Designing a helical minibinder for a GAF domain protein

The target is a GAF domain-containing protein from Bacteriovoracales, and its sequence here may be a single domain. The site poses an awkward chemical problem: it is made of loops in which glutamates lie among polar groups, arginines and scattered hydrophobic side chains. A binder must cover the greasy patches without leaving nearby charges stripped of water and unpaired. All structures and binding effects described here come from computation, and none has been measured.

Target sequence: MNDLRNWLLECQKIAPELVDWIGIYFKASYLNDEDSTDLVLGPFIGEETEHTRIPIDRGMCGLALREEKIVNVADVRQEAEHIACSLTTRSELVIPLADESGALIAELDIDSNTLDAFSPEIEKKFIEFSKTFKHKK

Starting binder, 75 residues: MTEQEEDYLRFLRVQLRNARKLAALGTSWEEARAFFEDELAQFVEFNGGLPNAEEIFRLFLEEFRETFERAARAR

Computed backbone of the complex, before any changes:
Amino acid sequence: MNDLRNWLLECQKIAPELVDWIGIYFKASYLNDEDSTDLVLGPFIGEETEHTRIPIDRGMCGLALREEKIVNVADVRQEAEHIACSLTTRSELVIPLADESGALIAELDIDSNTLDAFSPEIEKKFIEFSKTFKHKK
Amino acid sequence: MTEQEEDYLRFLRVQLRNARKLAALGTSWEEARAFFEDELAQFVEFNGGLPNAEEIFRLFLEEFRETFERAARAR
């Protein structure tokens, strides 16, 4: 628990002026051994969100899980599926996270109040850092 | 406190904060109300429907309105 919060703090340092919220959503099936496709909020840095559980068919986090790909949204207000963690969020980066076997167990969700905050150069830095993710339940 | 009660309180806390933010931004109540109605609809859907959803909508929306107007007056 403290390890992942510290991991998020280090991740935030990649572009601290661009990160307004950063957190980890776990697959409920992984974290809680549930027969469910939902995502469940783990550790985060930023304002409290009511989105502590996200169905796979909702939001950018759901999209990233369904497609098992990085989702980089330059303007969240142009996205029909967007679920706002904050009123002021303008762009979002979602990076799937795997365990040591390569199985996807979670995703890193990064929100910015800056439009198109996650340029290819910034995105690459977050992707490289995300490869250091480790978790055992 | 039950998990459902905790979800209600969390939702309320977050939306009251949003009410203050929307007021500070100079948003009209008409625009803010539309935002809150969408948030309430999503909240009810996430909880699988509620037997008293209409009452919760009305009560929460009134709280949102009062908080919004109080913040707008202080602006």

Each trial makes one or more swaps in the parent sequence, meaning the best design up to that point, and is compared with it. The starting binder has no reliably predicted position on the target, so its contacts are unknown.

Trial 1. R10A+N18Y+Q42K removes a positive charge and adds an aromatic ring on binder helix 1, and places a lysine on helix 2. The variant ranks lower and is dropped. It also lacks a dependable binding mode, so no contact explains the result.

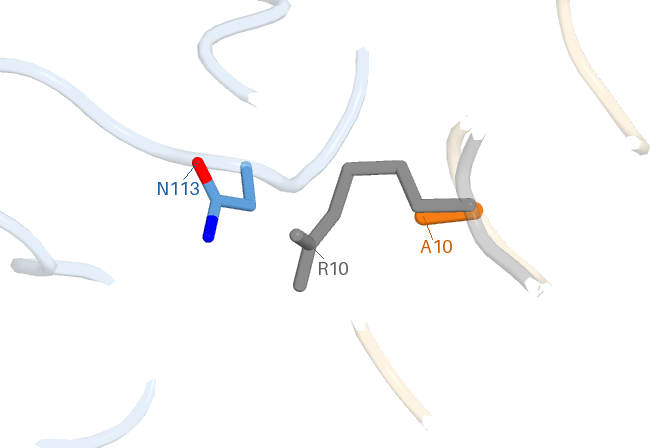
R10A near target N113, with the old binder laid onto the new pose and the old side chain in gray, the new one in orange and target residues in blue. Throughout, dashed lines are the polar contacts of just the one model drawn; the text follows the consensus of the predictions, so the two can differ.

Trial 2. F11W+N18L+L22F puts larger or greasier side chains at three helix 1 positions. Computed binding goes down. The binder's placement stays uncertain, and the effects of the swaps cannot be separated.

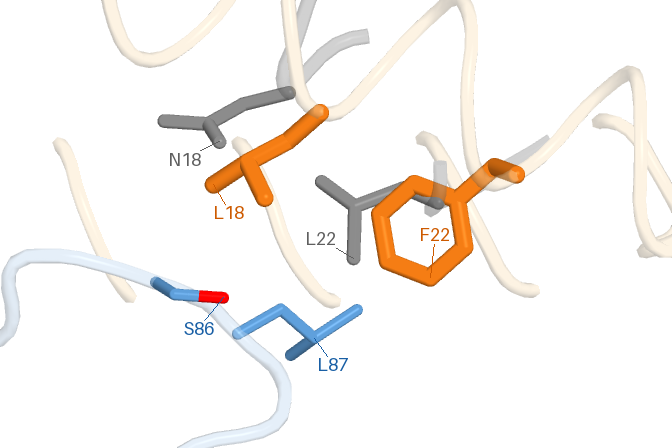
N18L and L22F beside target S86 and L87.

Trial 3. T27K replaces a small polar residue in a binder loop with a long, positive one. The swap is predicted to be deleterious. With no trustworthy model of the complex, the cause is unclear.

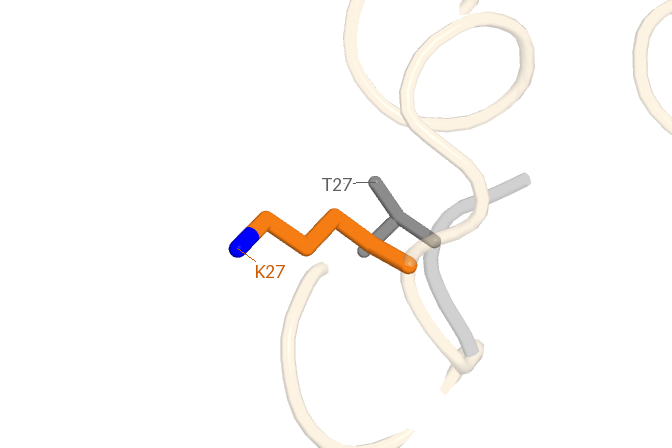
T27K, with no target residue near enough to be drawn.

Trial 4. V14T+F35V adds a hydroxyl on helix 1 and takes an aromatic ring from helix 2. By the model, this variant is less likely to bind. Both swaps reduce hydrophobic surface, which may matter, but there is still no firm docking to check this against.

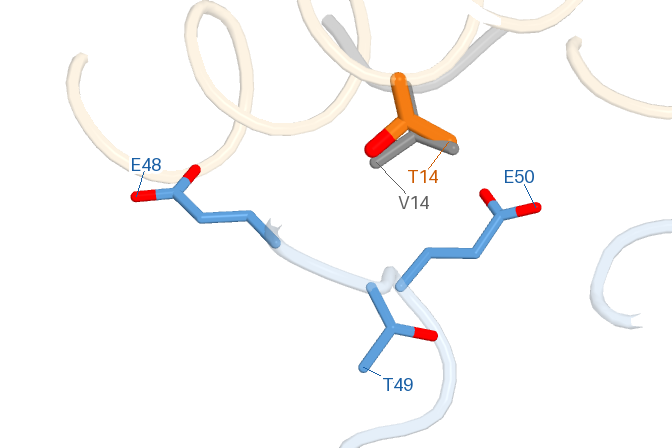
V14T next to target E48, T49 and E50.

Trial 5. F35Y keeps the ring on helix 2 and gives it a hydroxyl. The swap is predicted to be neutral and is not kept. How the binder sits remains unresolved.

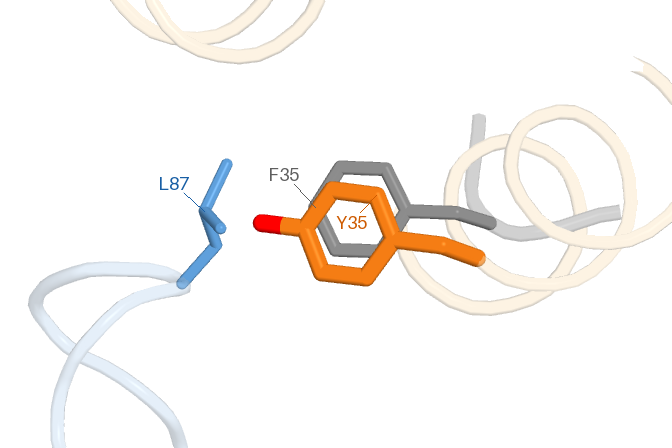
F35Y with target L87.

Trial 6. N18D turns an amide on helix 1 into an acid of similar size. Computed binding stays about level, and no clear binding mode emerges. The parent sequence keeps its asparagine.

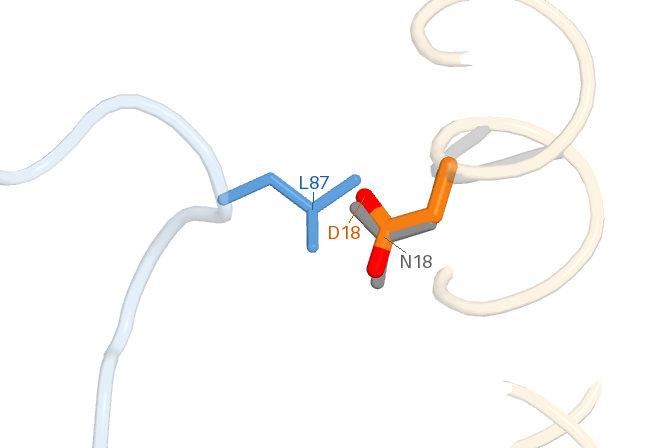
N18D with target L87.

Trial 7. R13K keeps a positive charge on helix 1 but trades the guanidinium group for an amine. This is predicted to diminish binding. Arginine's wider hydrogen-bonding reach could be the reason, though neither complex is modelled well enough to tell.

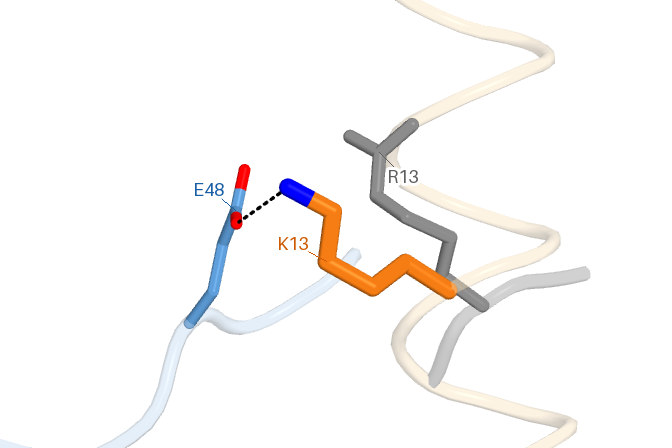
R13K near target E48.

Trial 8. E39K reverses a charge on helix 2. The variant ranks higher and becomes the parent sequence. The binder now takes a well-defined position, with its K39 forming a salt bridge to target E50. The old glutamate probably faced that same acid, so one swap would turn repulsion into attraction.

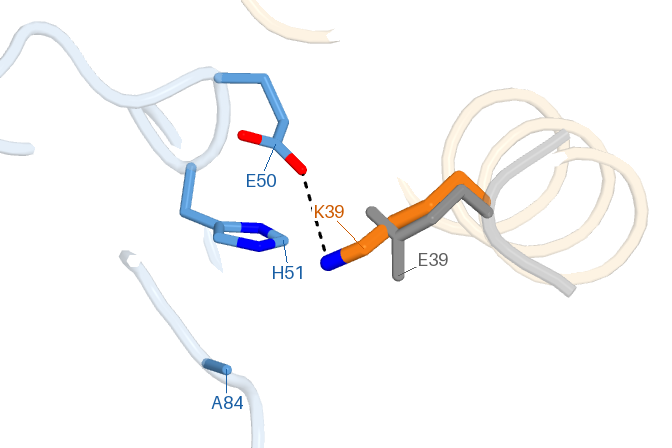
E39K among target E50, H51 and A84.

Trial 9. F11Y+K21F alters two helix 1 residues. Binder F11 rests against target E50, while binder K21 pairs with target E47 and lies against target L87. Computed binding goes down sharply, and the defined binding mode disappears. Phenylalanine cannot replace the lysine's salt bridge, which is a plausible cause, although the new hydroxyl at position 11 may also contribute.

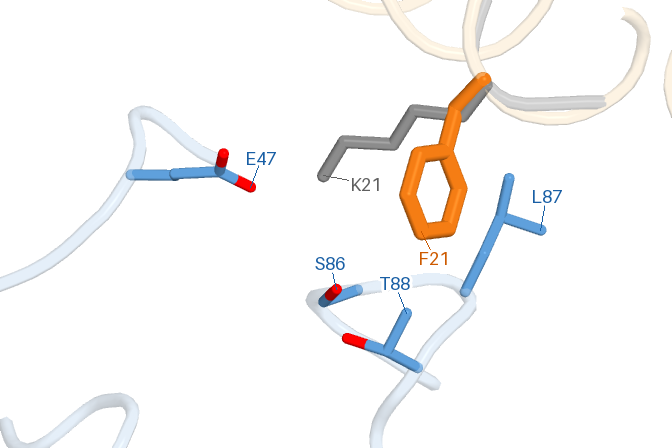
K21F near target E47, S86, L87 and T88, with the variant laid onto the earlier design's pose.

Trial 10. Q42E changes a helix 2 glutamine that only grazes target H51 and I83. The swap is predicted to boost binding and is carried forward. Binder E42 hydrogen-bonds to target H51 and sits against it, and binder F46 gains contact with the same histidine. These gains appear to outweigh having a new acid close to target E50, perhaps because binder K39 offsets the charge.

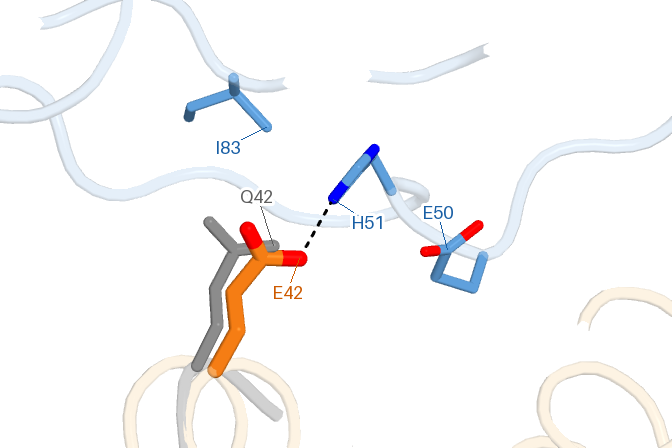
Q42E with target E50, H51 and I83.

Trial 11. F11S+V14N+L22F changes three hydrophobic residues on helix 1. Binder F11 touches target E50, V14 lies along target E48, T49 and E50, and L22 meets target L87. The variant ranks far lower and can no longer be placed reliably. Polar residues at 11 and 14 probably give up useful packing, since even an acidic loop offers carbon surface. The bulkier residue at 22 could share the blame.

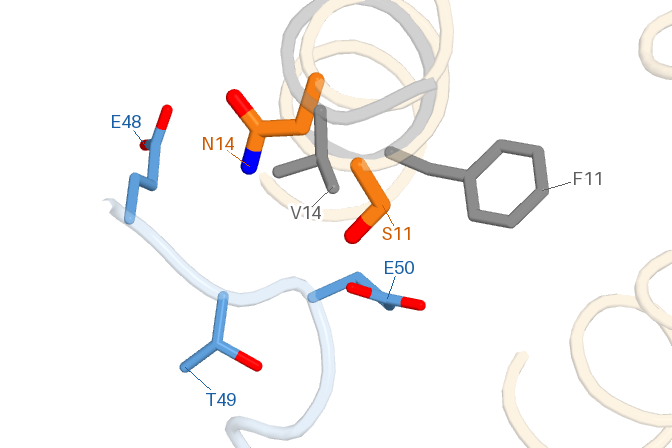
V14N and F11S beside target E48, T49 and E50, with the variant laid onto the earlier design's pose.

Trial 12. R10I+F43H replaces a helix 1 arginine lying against target E48, E50 and T52, and a helix 2 phenylalanine with no persistent target contact. The pair is predicted to be beneficial, and both swaps join the parent sequence. Binder I10 still touches target E48 and T52, while H43 makes no lasting contact. Elsewhere, binder E3 gains a salt bridge to target R53, D7 a hydrogen bond to target T52, and F46 a contact with target I54. Binder Q15 loses its hydrogen bond to target E50, and binder E42 its packing against target H51. The binder seems to settle into a more favorable fit, but neither swap can be credited alone.

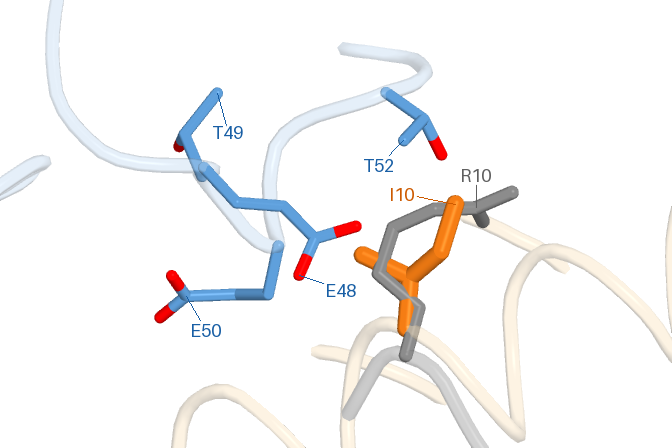
R10I with target E48, T49, E50 and T52.

Trial 13. Q15M+F35Y+L40F spans both helices. Binder Q15 now only brushes target E50, F35 contacts target L87, and L40 has no consistent target partner. Computed binding goes up, and all three swaps are kept. Binder M15 lies against target E50, Y35 retains the contact with target L87, and F40 gains none. Binder K39 adds packing against target E50 and a hydrogen bond to target H51. A closer fit around that glutamate may explain the gain. F35Y alone was neutral in trial 5, but that parent sequence had no settled position, so its share here is unknown.

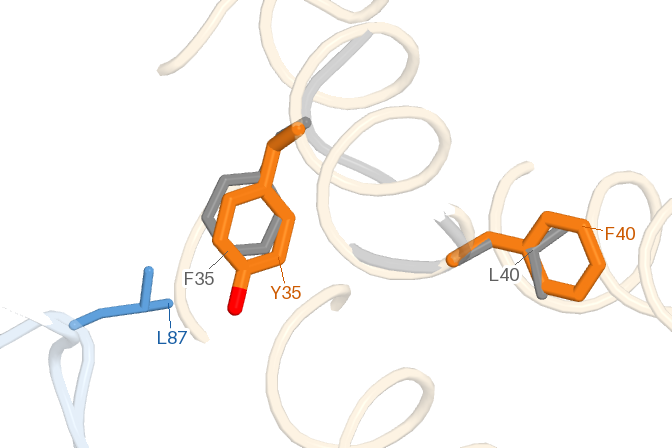
F35Y and L40F, shown with target L87.

Trial 14. N47D puts an acid in place of the helix 2 asparagine that hydrogen-bonds to target T52. The model makes this variant less likely to bind. Binder D47 only skims target T52 and R53, and binder D7 stops packing against that threonine. The amide can donate a hydrogen bond where the carboxylate cannot, which may be what this spot requires.

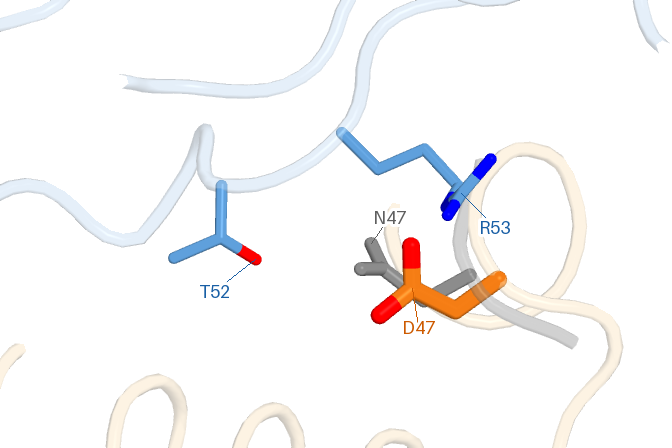
N47D near target T52 and R53.

Trial 15. R13L+N18D changes helix 1, where binder R13 forms a salt bridge with target E48 and binder N18 touches target L87. The combination ranks lower. Binder L13 makes no stable target contact, D18 still meets target L87, and binder K39 loses its hydrogen bond to target H51. The missing salt bridge is the likelier cause, as N18D was neutral in trial 6, albeit in a different parent sequence. Lysine also ranked lower at position 13, so charge alone may not be enough.

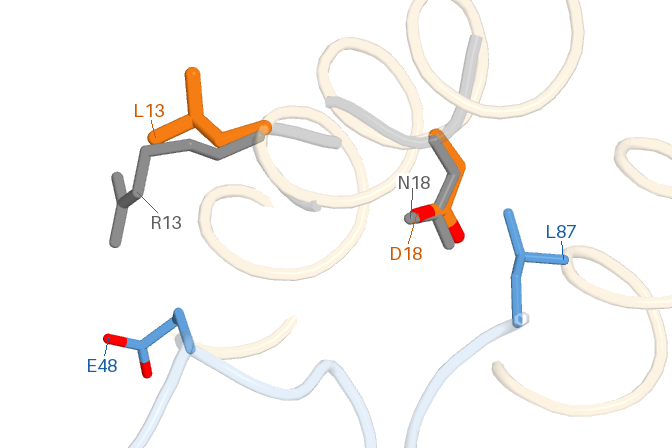
N18D and R13L with target E48 and L87.

Trial 16. F46I substitutes a branched aliphatic side chain for the helix 2 ring that nestles among target H51, I54, P55, R58 and I83. The swap is predicted to diminish binding. Binder I46 reaches only target R53 and P55. Binder E42 moves away from target E50 but loses its hydrogen bond to target H51, and binder D7 loses its packing against target T52. Isoleucine seems too short to fill the space, despite being hydrophobic.

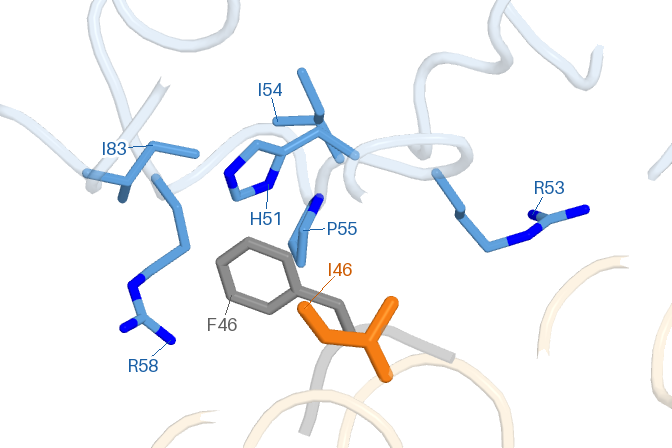
F46I among target H51, R53, I54, P55, R58 and I83.

Trial 17. F46E puts a negative charge in place of the same ring, whose neighbors include target R58. This is predicted to be strongly deleterious. Binder E46 touches target P55, and both it and binder E42 form salt bridges with target R58. However, the hydrogen bonds from binder E42 to target H51 and from binder N47 to target T52 vanish, as does the packing of binder D7 against that threonine. The new ion pairs apparently cannot repay the loss of a buried ring that helps hold its neighbors in place.

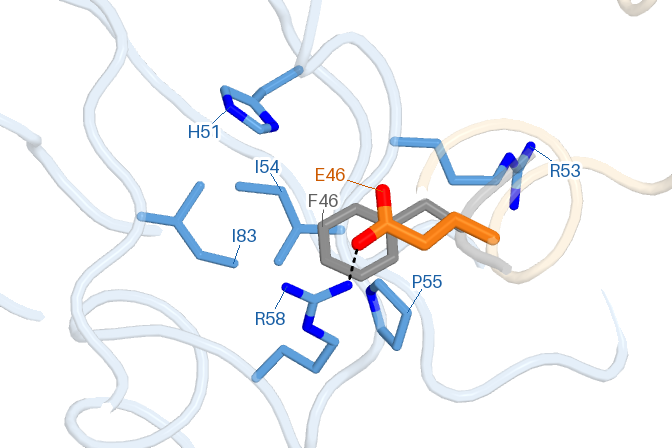
F46E among target H51, R53, I54, P55, R58 and I83.

The best design is that of trial 13, carrying R10I+Q15M+F35Y+E39K+L40F+Q42E+F43H. It ranks far higher than the start, and its interface is predicted with confidence.

Final binder: MTEQEEDYLIFLRVMLRNARKLAALGTSWEEARAYFEDKFAEHVEFNGGLPNAEEIFRLFLEEFRETFERAARAR

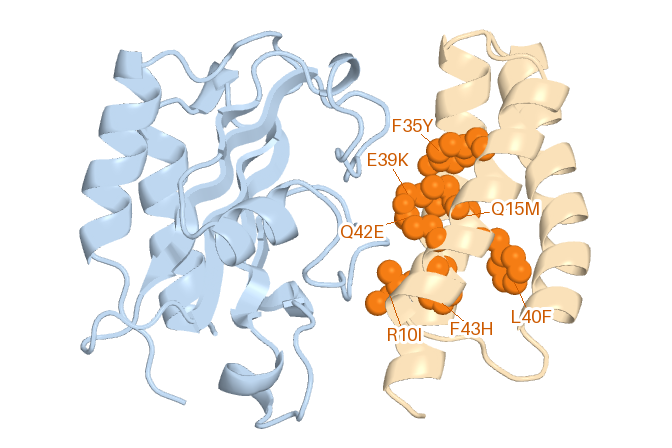
The whole final complex, with the target in pale blue, the binder in pale orange and side chains that differ from the start as orange spheres.

For this target, the predictions favor positive side chains facing the acidic loop. Binder K39 pairs with target E50, R13 with target E48, and R17 and K21 with target E47, with single swaps supporting lysine at 39 and arginine at 13. Acids fit where they have a partner: binder E42 with target H51, D7 with target T52, E3 with target R53, and E45 with target R58. Binder position 47 does better as an amide, hydrogen-bonded to target T52, than as an acid.

The predictions also favor phenylalanine at binder position 46, in the hollow lined by target H51, I54, P55, R58 and I83. Hydrophobic binder residues I10, F11, V14 and M15 cover the stretch from target E48 to T52, while binder N18, K21, L22 and Y35 surround target L87, though most of these were changed only in combination. The changes to avoid are an acid at 39, loss of the basic residues on helix 1 that pair with target glutamates, small polar residues at 11 and 14, and trading the ring at 46 for a smaller or charged side chain, even one that gains a salt bridge.